Mutating a minibinder against ribonuclease VapC

The target was ribonuclease VapC from Actinomycetota.

Target sequence: MNDYVIDASALVLALAGKTKAADRLRARLPGMRRHAPHLIDAEVGNVLRRHELAGLISTREAETAVRVASLLIDDRYPHVGILARRAWTLRHAMTFYDALYVALASNLDIPLLTGDARLSRAPGLICQAELV

Starting binder sequence: SKGEEIMDIFDDLLDAGRAAAKAGDEKEVAVAANLLVNYRLIFEDFDPERDYAKEIEEAKKEFAEELAKN

The predicted pose of the binder on its target:
Amino acid sequence: MNDYVIDASALVLALAGKTKAADRLRARLPGMRRHAPHLIDAEVGNVLRRHELAGLISTREAETAVRVASLLIDDRYPHVGILARRAWTLRHAMTFYDALYVALASNLDIPLLTGDARLSRAPGLICQAELV
Amino acid sequence: SKGEEIMDIFDDLLDAGRAAAKAGDEKEVAVAANLLVNYRLIFEDFDPERDYAKEIEEAKKEFAEELAKN
Repeated sequence: MNDYVIDASALVLALAGKTKAADRLRARLPGMRRHAPHLIDAEVGNVLRRHELAGLISTREAETAVRVASLLIDDRYPHVGILARRAWTLRHAMTFYDALYVALASNLDIPLLTGDARLSRAPGLICQAELV
Repeated sequence: SKGEEIMDIFDDLLDAGRAAAKAGDEKEVAVAANLLVNYRLIFEDFDPERDYAKEIEEAKKEFAEELAKN
């Protein structure tokens, strides 16, 4: 089983990216099981909204990406309780949003897939991170 | 169901590409073709020998050919 926690940056790259990195990521998705906090749905929607407003993607691209995004997460986790408590311990090293993904990856003992180079190299990461 | 929603998305993209081709909207044809290829890849088995950029260009051509038949 090829399990990853995926964050919004990586998911948006797969959904709407037009680079070779996006092509390579999409090719990996069929063999992958993707995990995320429930927050992923709101974050992805907000990023896609911003991309459409900025003219980076068309209305068709944004609307279709929102529909597909919900289908790409295999397991969702409440971001309250155990996950929130673990994420809270990381608050001085990263944003709380990032901490939720890192804490999830650590709790599941699987790597984090991220499009954010700064996060992938953050000091004090408690999970393996892979930059896409 | 998830399978039904995937099929609805693909059907909607096909309809959009056909309508764009009929309207002569080359940008919208390209958008529909790109989405069809990329999202079909995501929900199908990976094939490292498959040339996905070529498939996008073929999808654009198929929309144009379908318009010429109608």

All structures and effects on binding described here were predicted by computer, and none was measured in a laboratory.

Round 1. Leu13, in the binder's first helix, was mutated to His, and computed binding stayed about the same. Leucine had rested against target Thr64. Histidine kept that contact, added a hydrogen bond to the threonine and reached target Arg60, while other contacts came and went around the interface. A polar group gives up bonds to water when it enters an interface, which may be why the new hydrogen bond brought no net benefit. The starting sequence remained the working design.

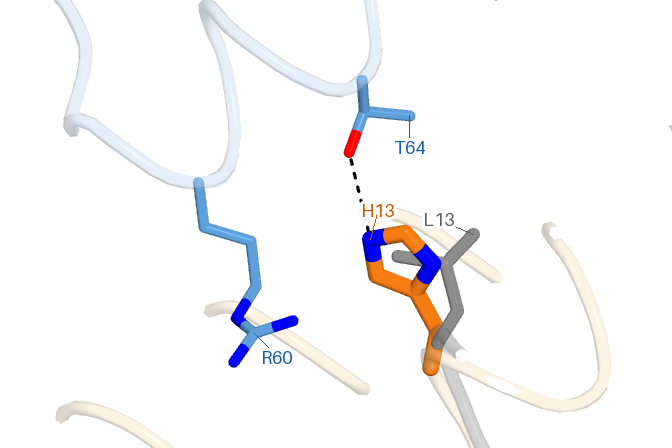
Binder Leu13 to His beside target Arg60 and Thr64, with the old side chain in gray, the new one in orange and target residues in blue. Only one of the repeated predictions is pictured each time, with dashes for its possible hydrogen bonds; the text counts only contacts that most of the models share.

Round 2. Mutating Ile6 to Leu, also in the first helix, left the ranking essentially unchanged. Isoleucine had only grazed target Leu71, whereas leucine settled against it. The two side chains are hydrophobic isomers that differ in where they branch, and the closer fit apparently added little. The mutation was not kept.

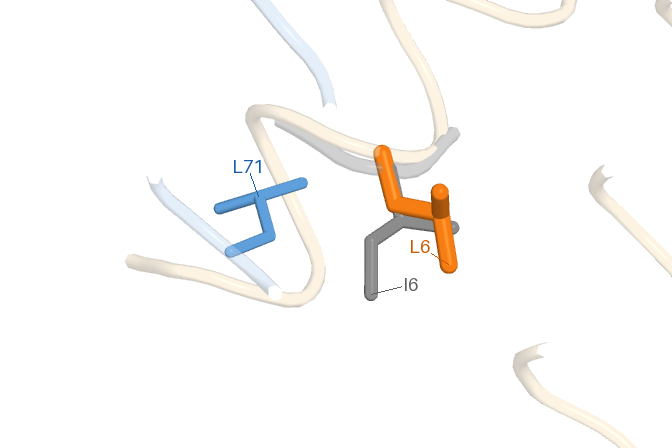
Binder Ile6 to Leu, shown with target Leu71.

Round 3. The binder with Ile9 to Val in its first helix ranked level with the working design. Valine is a carbon shorter than isoleucine, yet it lay against the same target residues, Arg67 and Val68. The extra carbon therefore seemed dispensable, but removing it offered no advantage, and Ile9 stayed.

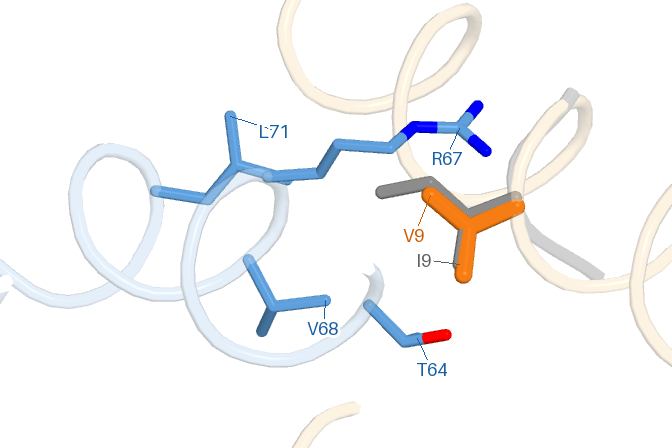
Binder Ile9 to Val among target Thr64, Arg67, Val68 and Leu71.

Round 4. In the binder's second helix, Glu28 was mutated to Tyr, and computed binding went down sharply. The glutamate had formed a salt bridge with target Arg60. Tyrosine, being uncharged, could not replace it and lay against target Ser58 instead. Binder Val31 and Leu35 also lost their contact with Arg60, which suggested that the salt bridge had helped hold the long arginine side chain against the helix. The working design kept Glu28.

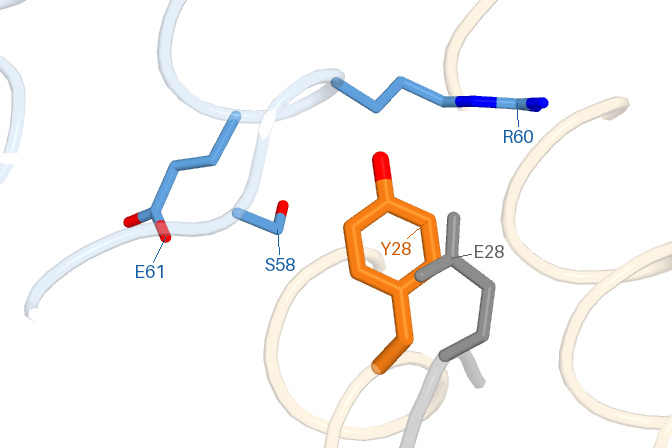
Binder Glu28 to Tyr near target Ser58, Arg60 and Glu61.

Round 5. At the same position, Glu28 to Trp was computed to be unfavorable, though less severely than tyrosine. Tryptophan likewise traded the salt bridge with target Arg60 for contact with target Ser58, and packing shifted elsewhere along the binder. Both aromatic substitutions removed the negative charge and both ranked lower, so the simplest inference was that a large ring could not make up for the missing ion pair. This mutation was also dropped.

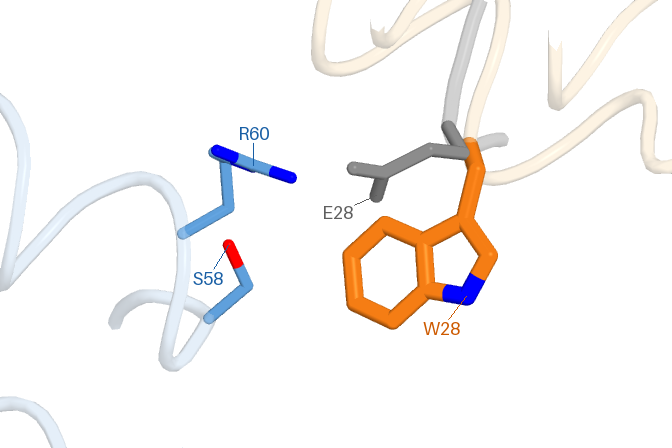
Binder Glu28 to Trp, with target Ser58 and Arg60.

Round 6. Ile42 to Lys, in the binder's second helix, ranked far lower than the working design. Isoleucine had nestled against target Arg26 and Leu29. The mutant could not be placed reliably on the target, so its contacts were unknown. A plausible explanation was that lysine brought a charge into a largely hydrophobic spot, close to an arginine of the same sign. Ile42 was retained.

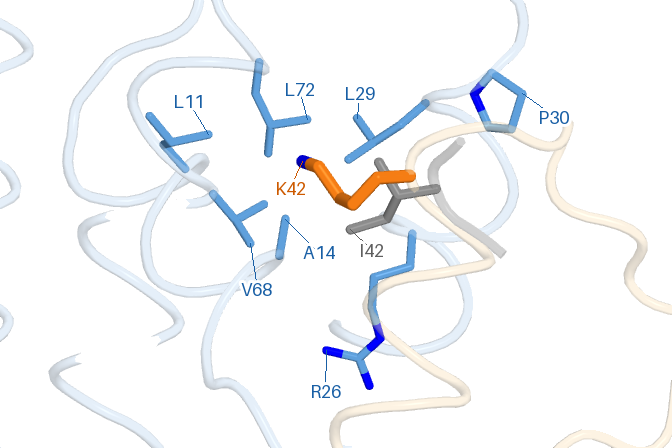
Binder Ile42 to Lys, laid onto the earlier design's pose, with target residues including Arg26, Leu29, Val68 and Leu72.

Round 7. Asn38 to Tyr, a turn earlier on that helix, was computed to be neutral. Asparagine had leaned on target Arg26, and tyrosine did the same. Aromatic rings can pair well with arginine, but here the larger side chain found no new partner and seemed merely to be accommodated. The working design did not change.

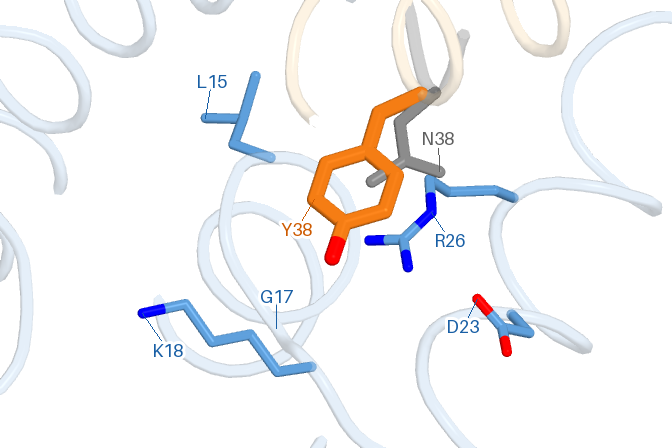
Binder Asn38 to Tyr, with target Leu15, Gly17, Lys18, Asp23 and Arg26.

Round 8. In the binder's second helix, Glu44 was mutated to Lys, and computed binding went up sharply. Glutamate had scarcely reached target Pro30, while lysine packed against it. Elsewhere, binder Leu13 gained contact with target Arg60, and binder Leu35 lost contact with target Thr64. The long hydrocarbon stem of lysine may suit a proline ring, but these modest changes did not explain so large a gain. Reversing a charge on an acidic binder might also have contributed, although no new salt bridge to the target appeared. Lys44 entered the working design.

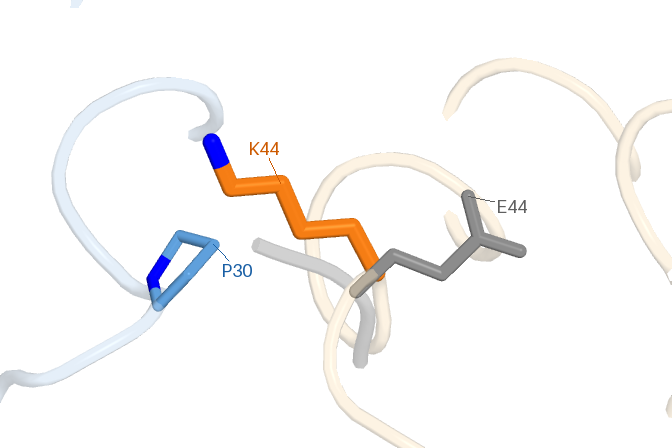
Binder Glu44 to Lys next to target Pro30.

Round 9. Lys2 to Tyr, at the start of the first helix, ranked about the same as the new working design. Lysine had touched target Leu71 and donated a hydrogen bond to its backbone. Tyrosine preserved the packing without the hydrogen bond, and binder Ile6 closed in on Leu71. Either the bond was worth little or the added packing offset its loss. Lys2 stayed.

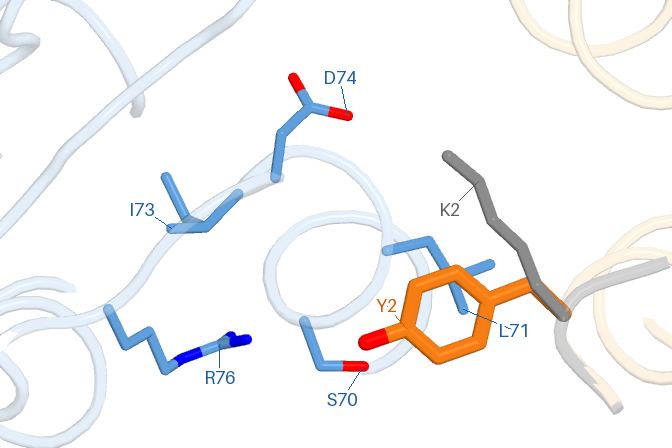
Binder Lys2 to Tyr, with target Ser70, Leu71, Ile73, Asp74 and Arg76.

Round 10. Computed binding held steady when binder Ile9 was mutated to Ser. The small polar serine still touched target Arg67 but no longer reached target Val68. Meanwhile, binder Ile6 met target Leu71, and binder Leu41 met target Pro30. Together with the valine result, this suggested that position 9 did not need a large hydrophobic side chain, despite lying in the interface. Serine was not carried forward.

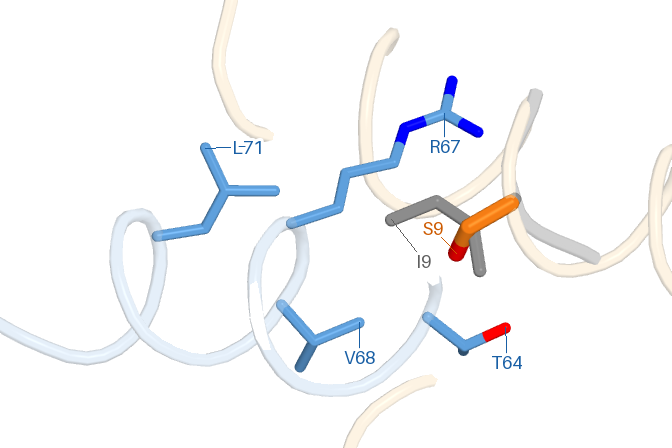
Binder Ile9 to Ser among target Thr64, Arg67, Val68 and Leu71.

Round 11. Asn38 to Asp, in the binder's second helix, was computed to be favorable. Aspartate kept the packing against target Arg26 and added both a salt bridge and a backbone hydrogen bond to it. It also sat near the like charge of target Asp23, a possible cost that did not cancel the gain. Since aspartate closely matches asparagine in shape, and uncharged tyrosine had made no difference earlier, the negative charge was the likely source of the benefit. Asp38 joined Lys44 in the working design.

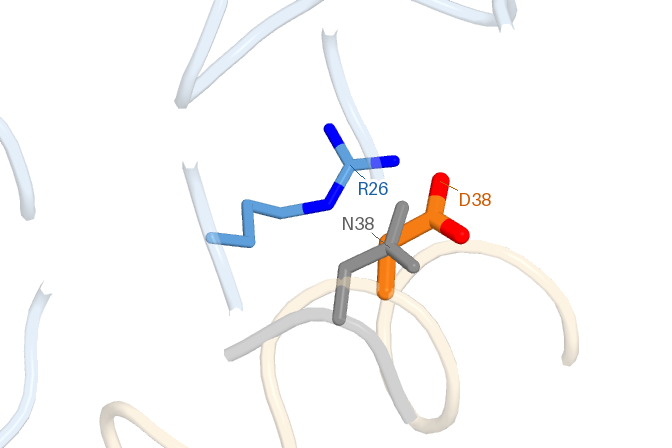
Binder Asn38 to Asp beside target Arg26.

Round 12. Further along the second helix, Asp45 to His left computed binding about where it was. Both side chains rested on target Pro30. Binder Ile42 exchanged its contact with target Leu72 for one with target Arg26, and the salt bridges from binder Glu5 to target Arg67 and from binder Asp38 to target Arg26 disappeared. That these losses carried no net cost was a caution against attributing the previous gain to the salt bridge alone. Asp45 was kept.

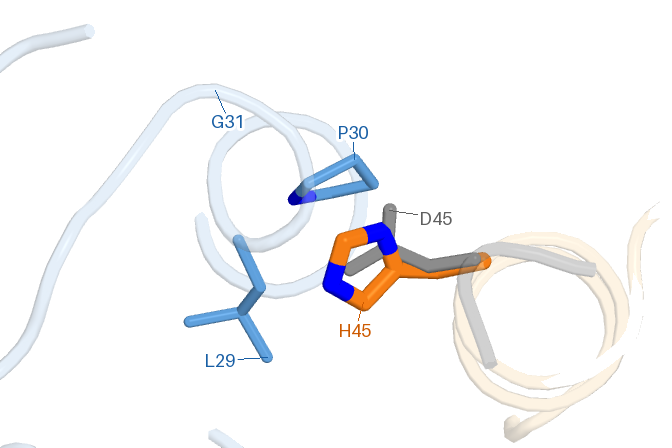
Binder Asp45 to His, with target Leu29, Pro30 and Gly31.

Round 13. Mutating Tyr39 to Glu in the binder's second helix sent computed binding far down. Tyrosine had fitted against target Leu15, Thr64 and Val68 while hydrogen bonding to the backbone of Leu15. Glutamate made only glancing contact with target Ala14, Leu15 and Arg26. The first helix was affected too, as Glu5 lost its salt bridge to target Arg67 and Leu13 parted from target Arg60. A shorter, charged side chain probably could neither fill this largely nonpolar site nor reach the same backbone partner. Tyr39 remained.

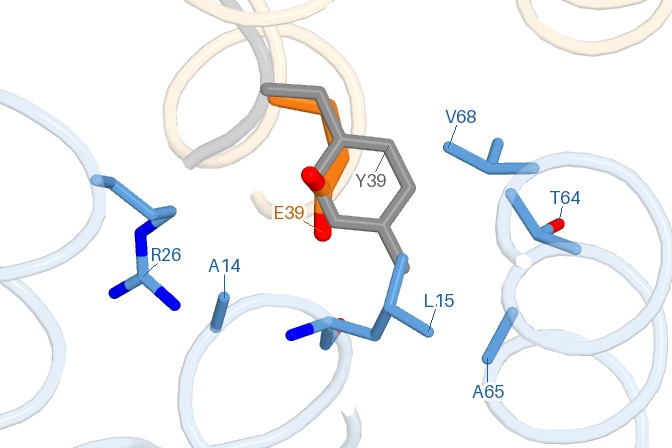
Binder Tyr39 to Glu among target Ala14, Leu15, Arg26, Thr64, Ala65 and Val68.

Round 14. Asp12 to Asn, in the binder's first helix, made no appreciable difference to the ranking. Aspartate had formed a salt bridge with target Arg67, which the neutral asparagine only brushed. However, binder Asp8, one helical turn away, took up a salt bridge with the same arginine. The neighboring acid appeared to cover for the loss, in contrast to the earlier mutations facing target Arg60. The working design retained Asp12.

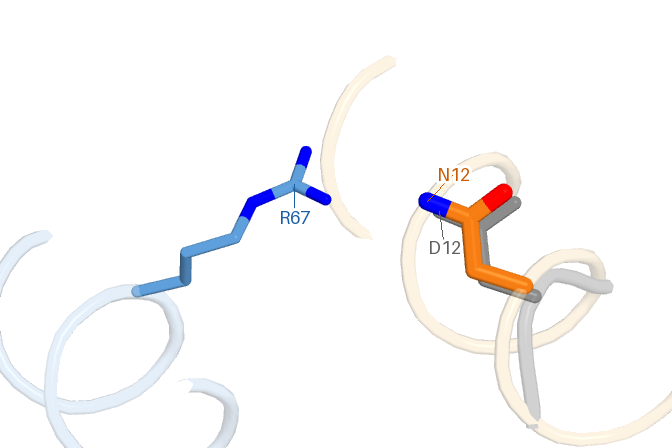
Binder Asp12 to Asn, shown with target Arg67.

Round 15. Glu5 to Asp, in the same helix, was computed to be neither favorable nor unfavorable. The shorter acid still touched target Leu71 but lost the salt bridge to target Arg67. Binder Asp12 was still available to pair with that arginine, which may explain why the extra reach of glutamate mattered so little. The mutation was set aside.

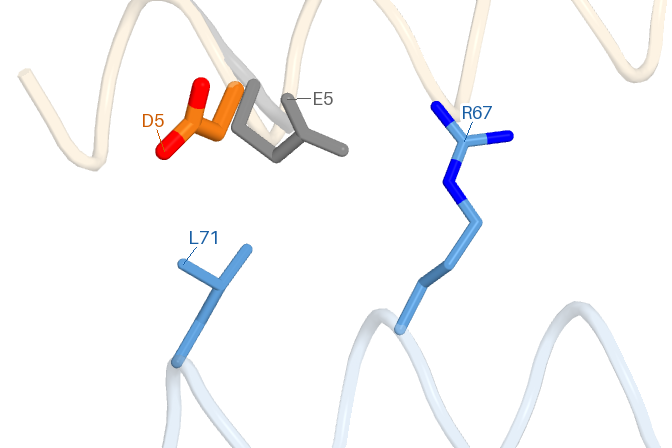
Binder Glu5 to Asp, with target Arg67 and Leu71.

Round 16. With Asp8 mutated to Ser in its first helix, the binder ranked alongside the working design. Neither side chain did more than skim target Arg67. Asp8 had paired with this arginine when Asp12 was replaced, but with Glu5 and Asp12 both present on the binder, its charge seemed unnecessary. Serine was not adopted.

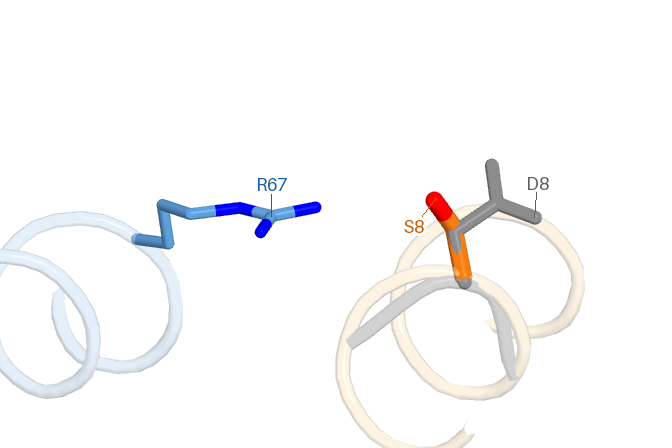
Binder Asp8 to Ser near target Arg67.

The best design overall was the working design from round 11, carrying Glu44 to Lys and Asn38 to Asp. It ranked far higher than the starting binder, and its interface was predicted with confidence.

Final binder sequence: SKGEEIMDIFDDLLDAGRAAAKAGDEKEVAVAANLLVDYRLIFKDFDPERDYAKEIEEAKKEFAEELAKN

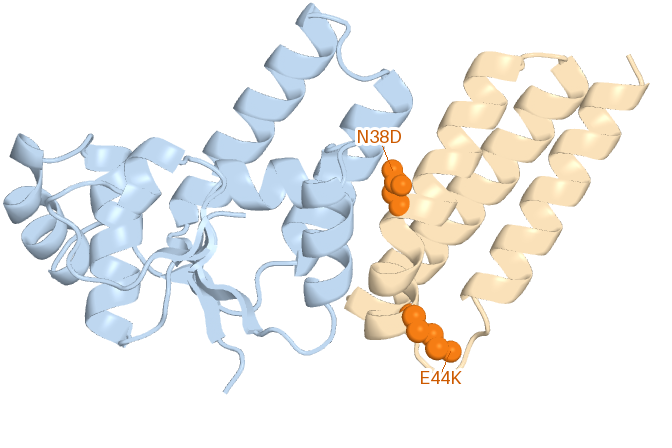
The whole final complex, with the target in pale blue, the binder in pale orange and the mutated side chains Asp38 and Lys44 as orange spheres.

Against this target, the predictions favored a binder anchored by its second helix. Binder Tyr39 supplied an aromatic ring for target Leu15, Thr64 and Val68, along with a hydrogen bond to the target backbone. Binder Ile42 supplied a hydrophobic side chain for target Leu29, Val68 and Leu72. The charged replacement tried at each position drove computed binding far down, so the predictions argued against putting charge into this core.

Around the core, the predictions favored acids facing the target's arginines: binder Glu28 for Arg60 and binder Asp38 for Arg26. Large aromatics were unfavorable at position 28, and tyrosine added nothing at 38. At binder position 44, lysine was strongly preferred to glutamate, although it was not among the main contacts of the final complex and the reason remained uncertain.

The binder's first helix was more forgiving. It lay along target Thr64, Arg67, Val68 and Leu71, and the single mutations tried at positions 2, 5, 6, 8, 9, 12 and 13 all left computed binding about the same. Each of those variants still had acids near target Arg67, so they gave no grounds for removing all of them. Overall, the predictions favored keeping Tyr39, Ile42 and Glu28, with aspartate at 38 and lysine at 44, while leaving room for variation in the first helix.